User: How can a nanobody grip a mostly helical site where acidic side chains lie among hydrophobic ones? My target is a TetR-family bacterial regulatory protein from Pseudovibrio.

Target: MTKKRLAPEDWFIAGFEALAKSGPAGLKVEPIARDLQTTKGSFYWHFKDLSHFKKALLERWRVLATEDVIASVQEVGTGGDRLVALTQKATTATGDLASLKIETTIREWARHDELAAETMAQIDAHRIKYVFDALEYEGPDKQTRAQLIYAAHLGLKLLRVSAGIKGRAERHMLLNLLKIGEDNVHLQDK

Starting nanobody: QVQLVESGGGLVQAGDSLTLSCAASGRTFSIRTMGWFRQHPGKEREFVASIHWSLGLTYYADSVKGRFTISRDDVKNMVYLQMNSLKPEDTAVYYCAARNIPSGSRGAEDYDYWGQGTQVTVSS

Modelled complex:
């Protein structure tokens, strides 16, 4: 950039790339500045120190992982339609793998870092609430069903990486077993 | 050194869909962000969409959100622009651009490599 100052978002994207490649140990000012073809001085224009940057990066991830995803499906409809759209989006091959690698890295980081742990707790709570609100079921176990759907989603994302399982049939079977969508669907027990 | 070649432009009717493609060749491992810009007659190039190569994060101009989708195929070194619900005001020369910095910049001056452009014309 000929004389144009980089924005905080430029540093966040490079930070996510470093996380995906090398984990939290990759969050170092000089290597990231090199990737951005800029200087350490440019970093300190935006961030007091590395600790400030890590905090801001985690907050940026929280927004991307919750608010941006929710906004992208809101035009699909309400309730069950949103849940189906999220299920279908989770089976696409592109983008999801990079996002999964960032998130699994942050979950591992959270085992030893209080701020990362708080960030993932906020993301998980927000996503469970989204699933809860999208369910058209109103029985006494609605919260438990939302938690199971979310847990299955997390597990299927990991199995996509390790076992190549795309998860479409598994998600649809779970929704059928939980009788979501008010169909009273017939169970397949044969 | 990176070369970009657009394809898929043409004449379509309002409401139609069209997919633009951009093939990247040369030192493609240096590409960190790819984008689409367009230039209306007598105007400066304006940002349409961008995608971060390894993370897949996308950014869109407000005028095309919900209608246009940028995507990539990192095996074929291709980027695509799916344009749905085309309007006469979408008529422009569309340019593929690439950047060595992992940023979703909206400024044309921030992009290092450019294609020759492909004409999209949307008739009433």
């Amino acid at each position: 950039m000929t004389k144009k100052r980089l924005a905080p978002e430029d540093w966040f994207i490079a930070g996510f790339e470093a996380l995906a490649k090398s984990g939290p140990a990759g969050l170092k000012v000089e290597p990231i500045a090199r990737d951005l073809q800029t200087t350490k001085g440019s970093f300190y224009w935006h961030f007091k120190d590395l600790s400030h940057f890590k905090k801001a990066l985690l907050e940026r991830w929280r927004v991307l992982a919750t608010e941006d995803v929710i906004a992208s499906v809101q035009e699909v409809g309400t309730g069950g339609d949103r849940l189906v759209a999220l299920t279908q989006k989770a089976t696409t091959a592109t983008g999801d793998l990079a996002s999964l690698k960032i998130e699994t890295t942050i979950r591992e980081w959270a085992r030893h870092d209080e701020l990362a742990a708080e960030t993932m707790a906020q993301i998980d709570a927000h996503r469970i609430k989204y699933v809860f609100d999208a369910l058209e079921y109103e029985g006494p176990d609605k919260q438990t069903r939302a938690q199971l759907i979310y847990a299955a989603h997390l597990g299927l994302k990991l199995l996509r990486v390790s076992a190549g399982i795309k998860g479409r049939a598994e998600r649809h079977m779970l929704l059928n077993l939980l009788k979501i969508g008010e169909d009273n669907v017939h169970l397949q027990d044969k | 050194q990176v070369q970009l070649v657009e394809s898929g432009g043409g004449l379509v009717q309002a409401g139609d869909s069209l997919t633009l493609s951009c093939a990247a060749s040369g030192r493609t491992f240096s590409i960190r962000t790819m984008g689409w810009f367009r230039q209306h007659p007598g105007k400066e190039r304006e940002f349409v969409a961008s995608i971060h190569w390894s993370l897949g994060l996308t950014y869109y101009a407000d005028s095309v959100k919900g209608r246009f989708t940028i995507s990539r195929d990192d095996v074929k070194n291709m980027v695509y622009l799916q344009m749905n619900s085309l309007k006469p005001e979408d008529t422009a020369v569309y340019y593929c651009a690439a950047r060595n910095i992992p940023s979703g910049s909206r400024g044309a001056e921030d992009y290092d490599y450019w294609g020759q452009g492909t004409q999209v014309t949307v008739s009433s």

Advisor: It has to cover the hydrophobic surface while leaving the charges either water or a polar partner. All structures and outcomes here are computed, with no binding measurements behind them. Numbering runs sequentially along each chain, not by an antibody scheme.

User: The first trial is I101L/S103A in the binder's CDR3. Ile101 rests against target Leu36 and Gln37, and Ser103 hydrogen-bonds to target Asp10. What happens?

Advisor: The modelled interaction gets stronger, and both changes are kept. The pose shifts: Leu101 meets target Leu6, while Ala103 contacts target Glu9 and Asp10, with a backbone hydrogen bond to the latter. Binder Arg99 gains a salt bridge to Asp10, so the benefit may come from reseating the loop.

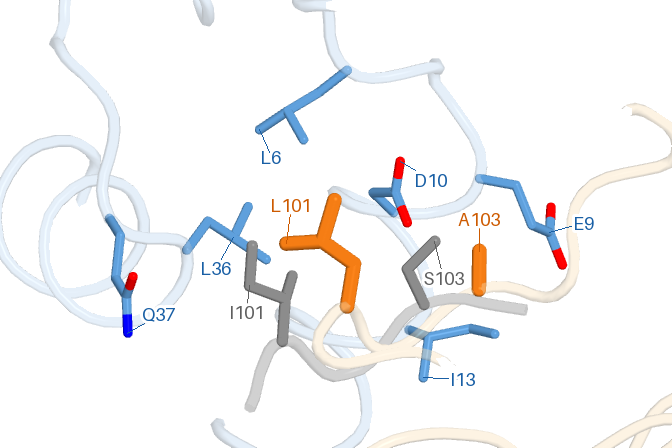
I101L/S103A, with old side chains gray, new ones orange, and target residues including Leu6, Asp10 and Leu36 blue. These views use one predicted model apiece and draw its polar contacts as dashes; the discussion ignores those that don't recur across predictions.

User: And R32N/L55I/G56L? Arg32 forms salt bridges with target Glu17 and Asp35, Leu55 contacts target Phe16, Glu17, Ala98 and Ile102, and Gly56 grazes target Gly95.

Advisor: It ranks far worse than the best design so far, with no reliable placement. Losing the salt bridges is a plausible cause, though the other changes could contribute.

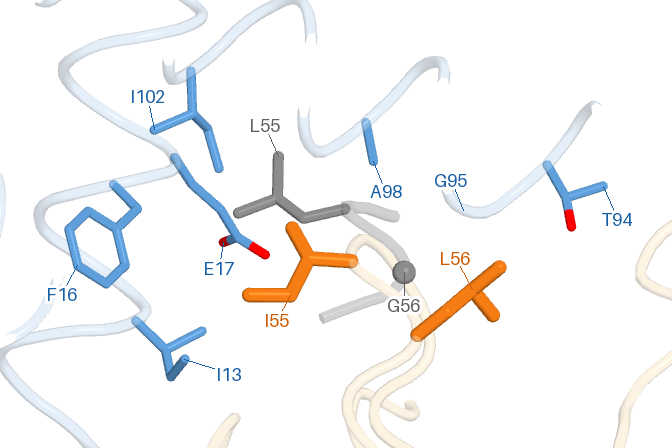
L55I/G56L near target Phe16, Gly95 and Ala98.

User: What about S54R/R99Y? Ser54 hydrogen-bonds to target Glu17, and Arg99 pairs with target Asp10.

Advisor: Predicted binding is weaker. In a shifted pose, Arg54 only brushes target Glu17 and Ala98, Tyr99 finds no lasting partner, and binder Leu101 leaves target Leu6. Two polar links seem to be lost for little return.

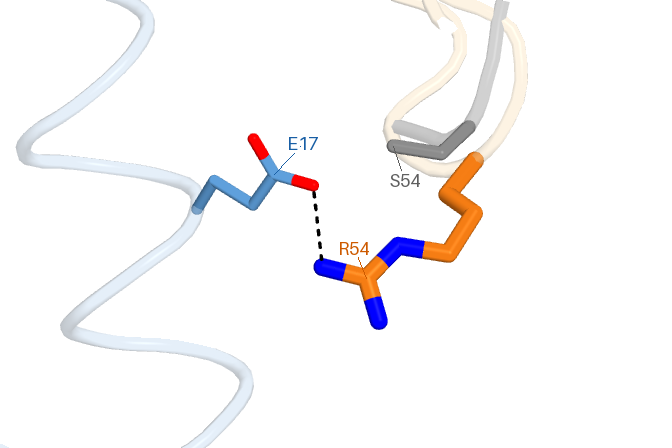
S54R beside target Glu17.

User: R32V/E109D replaces the arginine bridging target Glu17 and Asp35, plus a glutamate without a stable contact. How does it fare?

Advisor: The calculation strongly disfavors it and yields no trustworthy pose. Valine cannot pair with acids, which makes R32V the likelier cause.

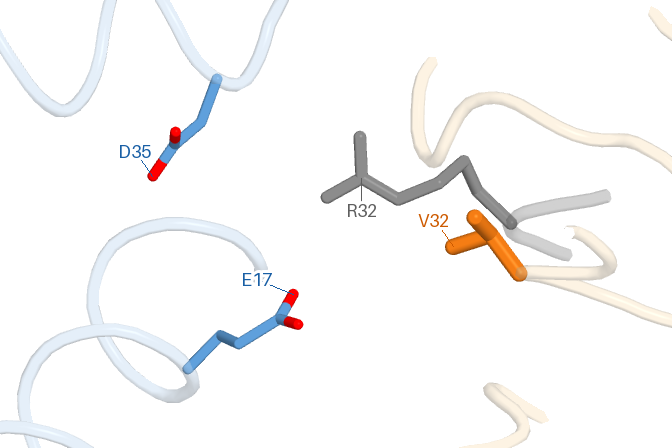
R32V with target Glu17 and Asp35.

User: Next is H52E/S54R/L57F, in CDR2. His52 lies against target Ile13 and Glu17, both His52 and Ser54 hydrogen-bond to that glutamate, and Leu57 touches target Phe16.

Advisor: This ranks better and becomes the best design so far. Glu52 retains the Ile13 contact, Phe57 meets Phe16, and Arg54 forms salt bridges with target Glu17 and Asp35. Those bridges probably help, but S54R makes none when combined with R99Y, so its value appears to depend on context.

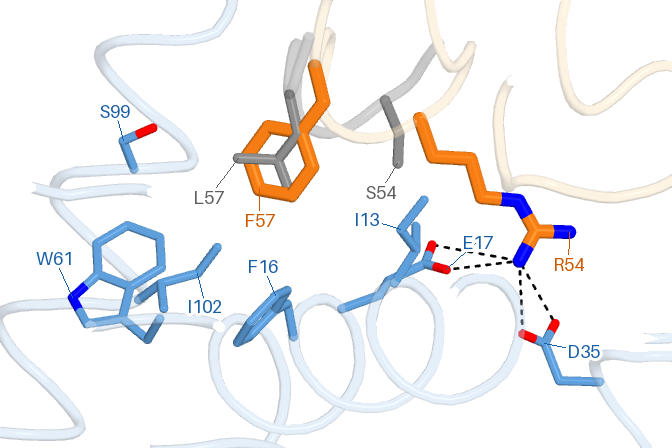
L57F/S54R near target Phe16, Glu17 and Asp35.

User: What of P102G/A103M/D110G? Pro102 nestles against target Asp10, Ile13 and Leu36, Ala103 against target Glu9 and Asp10, and Asp110 skims target Lys4.

Advisor: Predicted binding is much weaker, and the binder's position is uncertain. Glycine may loosen the loop, and methionine may crowd the space that alanine fills.

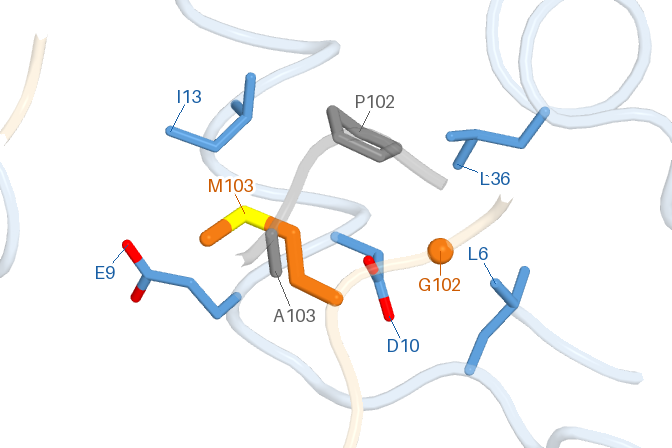
A103M/P102G near target Glu9, Asp10 and Ile13.

User: And R54K/G56Y/L101H? Arg54 bridges target Glu17 and Asp35, Gly56 lies by target Gly95, and Leu101 contacts target Leu6 and Asp10.

Advisor: It ranks far worse, leaving no dependable contacts to inspect. Lysine may span the two acids less well, tyrosine may not fit, or histidine may be too polar.

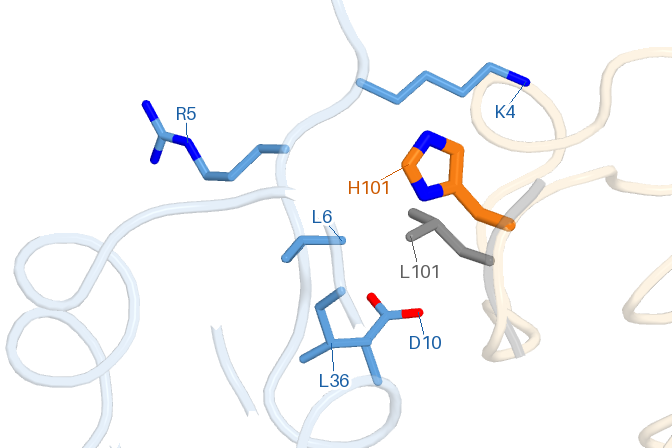
L101H with target Lys4, Leu6 and Asp10.

User: How about F57Y/L101K/D110N? Phe57 touches target Phe16, Leu101 target Leu6 and Asp10, and Asp110 just reaches target Lys4.

Advisor: The modelled interaction gets far weaker, without a convincing pose. Lysine might seem suited to Asp10, but its charge could be unwelcome beside Leu6. The trial cannot separate that from the other changes.

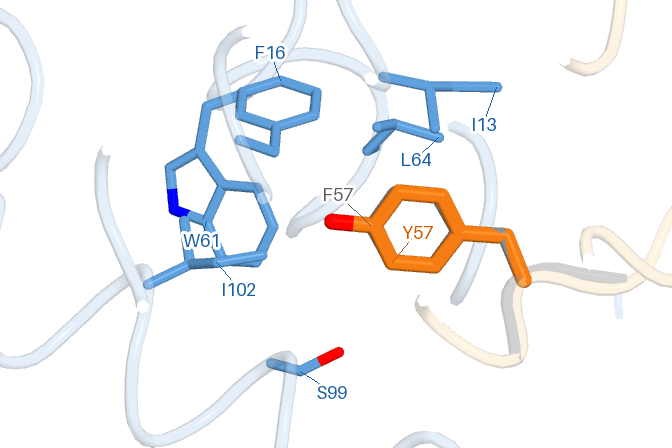
F57Y overlaid on the earlier pose, near target Phe16, Trp61 and Ile102.

User: L101A/P102N/A103Y alters the whole stretch covering target Leu6, Glu9, Asp10, Ile13 and Leu36. What follows?

Advisor: It is heavily disfavored by the calculation, and no clear arrangement emerges. Shrinking leucine, removing the proline ring and enlarging alanine probably spoil the loop's fit.

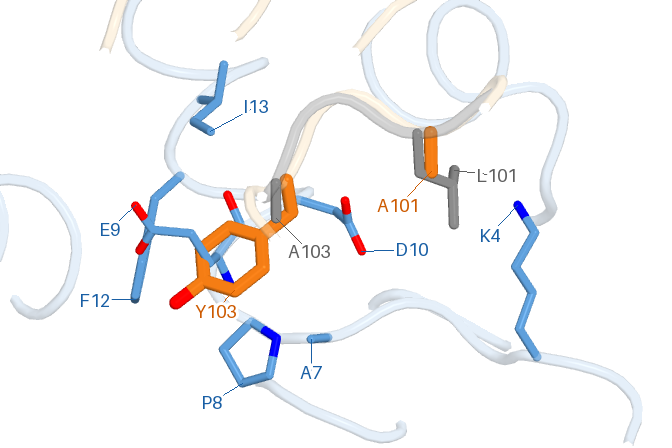
A103Y/L101A overlaid on the earlier pose, near target Glu9, Asp10 and Ile13.

User: What about R32K/P102Y/A103N? Arg32 pairs with target Glu17 and Asp35, while Pro102 and Ala103 both sit against target Asp10.

Advisor: This ranks much worse and cannot be placed reliably. Keeping a positive charge at position 32 is not enough here. Arginine's shape may matter, or the larger CDR3 residues may clash.

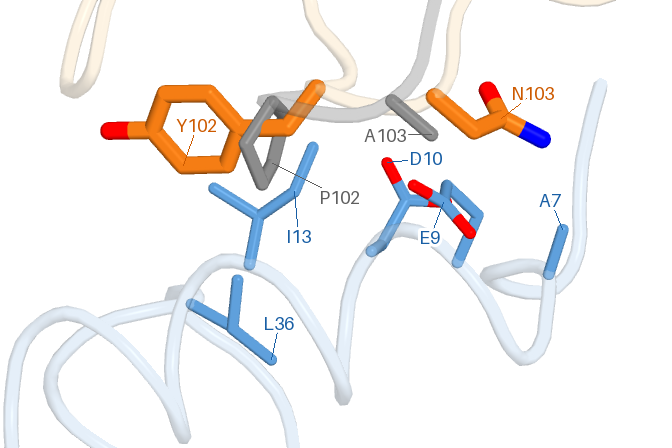
A103N/P102Y near target Asp10, Ile13 and Leu36.

User: And L101K/P102V/Y111D? Leu101 and Pro102 cover target Leu6, Asp10, Ile13 and Leu36, while Tyr111 has no regular partner.

Advisor: Predicted binding is far weaker, with the pose unresolved. Valine is nonpolar but lacks proline's backbone constraint, and the two new charges may add to the cost.

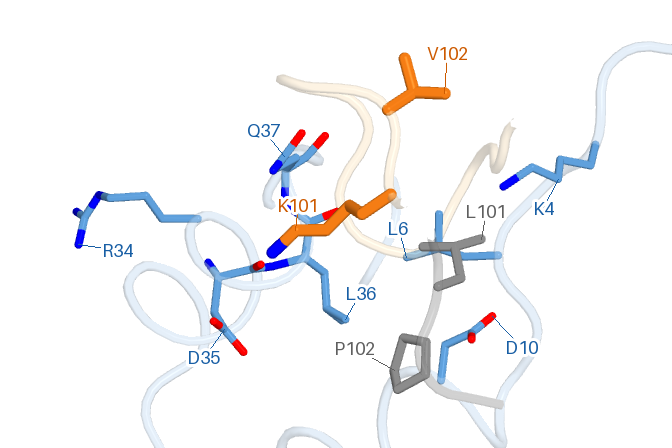
L101K/P102V overlaid on the earlier pose, near target Leu6, Asp10 and Leu36.

User: L101H/P102K changes only that leucine and proline, with the same starting contacts. What then?

Advisor: The calculation disfavors it sharply and offers no credible pose. Changing this pair is thus enough for a large loss, plausibly because polar side chains suit target Leu6, Ile13 and Leu36 poorly.

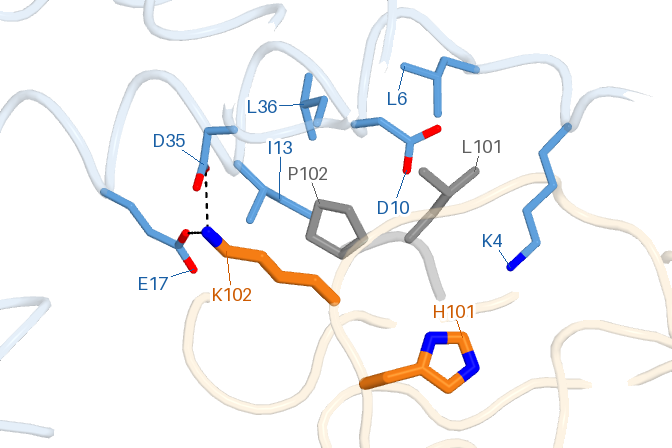
P102K/L101H near target Leu6, Ile13 and Leu36.

User: What about G104K/G107E/Y111W? None of the old residues touches the target consistently.

Advisor: It ranks better, and all three changes carry forward. Trp111 grazes target Lys4, Lys104 and Glu107 have no stable target partner, and binder Arg99 loses its bridge to target Asp10. These contacts do not explain the gain.

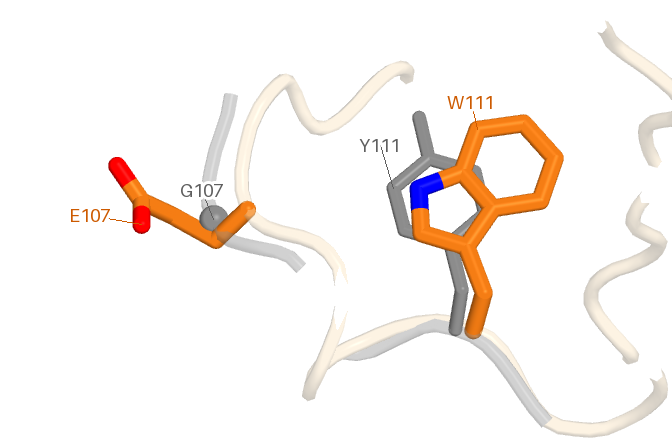
Y111W/G107E, with no target residue near enough to draw.

User: Next is L55V/G56S/F57M. Leu55 contacts target Phe16, Glu17 and Ala98, Gly56 brushes target Gly95, and Phe57 now leans on target Ile102.

Advisor: The modelled interaction becomes much weaker, with no settled placement. Valine and methionine may fill this hydrophobic patch less well, or serine may disturb a turn that glycine allows.

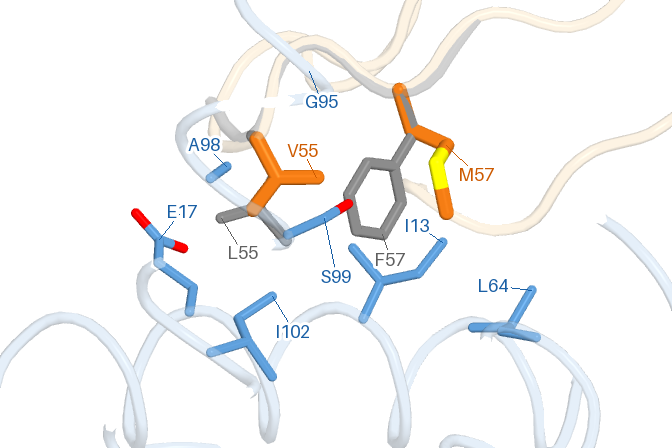
L55V/F57M overlaid on the earlier pose, near target Glu17, Ala98 and Ile102.

User: And L55R/A103G/D110S? Leu55 occupies that same patch, Ala103 meets target Glu9 and Asp10, and Asp110 lightly touches target Lys4.

Advisor: It ranks far worse. The binder adopts a different pose, with Arg55 against target Leu6 and hydrogen-bonded to the backbone of target Leu36 and Gln37. Gly103 just reaches Gln37, and Ser110 has no lasting contact. The new bonds apparently cannot make up for the original packing.

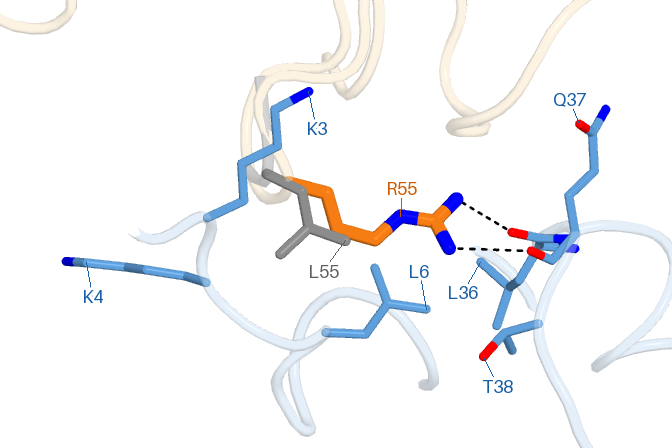
L55R near target Leu6, Leu36 and Gln37, with the old binder overlaid on the new pose.

User: How does G56Y/P102S do? Gly56 skims target Gly95, and Pro102 rests on target Asp10, Ile13 and Leu36.

Advisor: Predicted binding is much weaker, and no pose is dependable. Tyrosine may be too bulky, while serine gives up proline's rigidity and nonpolar surface.

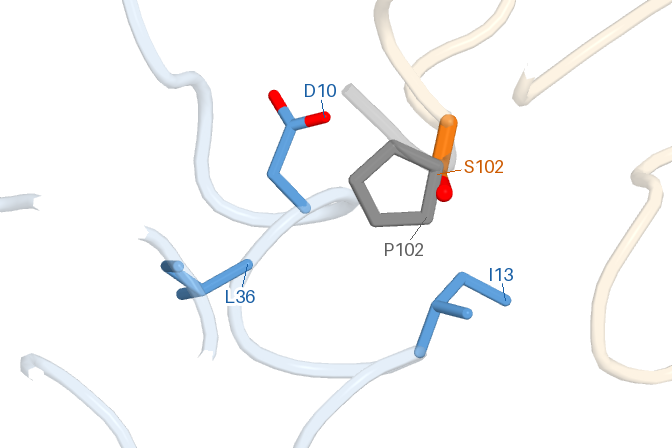
P102S with target Asp10, Ile13 and Leu36.

User: Which design is best overall?

Advisor: The one combining I101L/S103A, H52E/S54R/L57F and G104K/G107E/Y111W. It ranks far better than the start, and its interface is predicted with moderate confidence.

Final nanobody: QVQLVESGGGLVQAGDSLTLSCAASGRTFSIRTMGWFRQHPGKEREFVASIEWRLGFTYYADSVKGRFTISRDDVKNMVYLQMNSLKPEDTAVYYCAARNLPAKSREAEDWDYWGQGTQVTVSS

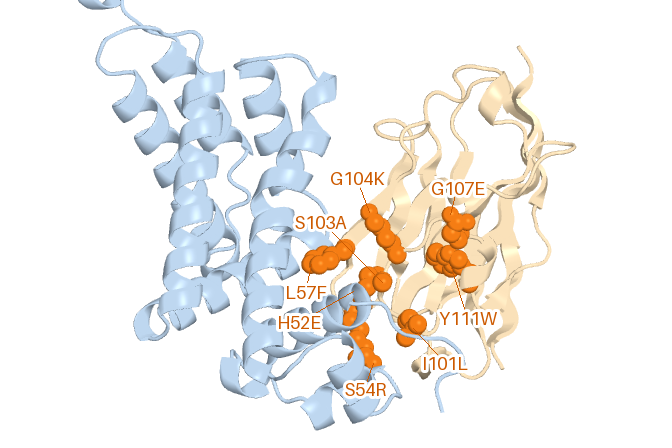
The final complex, with the target pale blue, the binder pale orange and side chains that differ from the start as orange spheres.

User: What does this target want from a binder?

Advisor: The predictions favor charge pairing flanked by hydrophobic packing. Binder Arg32 and Arg54 both engage target Glu17 and Asp35, and binder Asp112 pairs with target Lys4. In CDR2, the large nonpolar Leu55 and Phe57 cover target Phe16, Ala98 and Ile102, while binder Glu52 touches target Ile13. In CDR3, hydrophobic Leu101, rigid Pro102 and small Ala103 fit around target Asp10 and the neighboring Leu6, Ile13 and Leu36.

The calculation disfavors every variant that replaces binder Arg32, Leu55, Gly56 or Pro102, or puts lysine, histidine or alanine at position 101. Those changes always come with others, so they are best avoided even though their individual costs remain uncertain.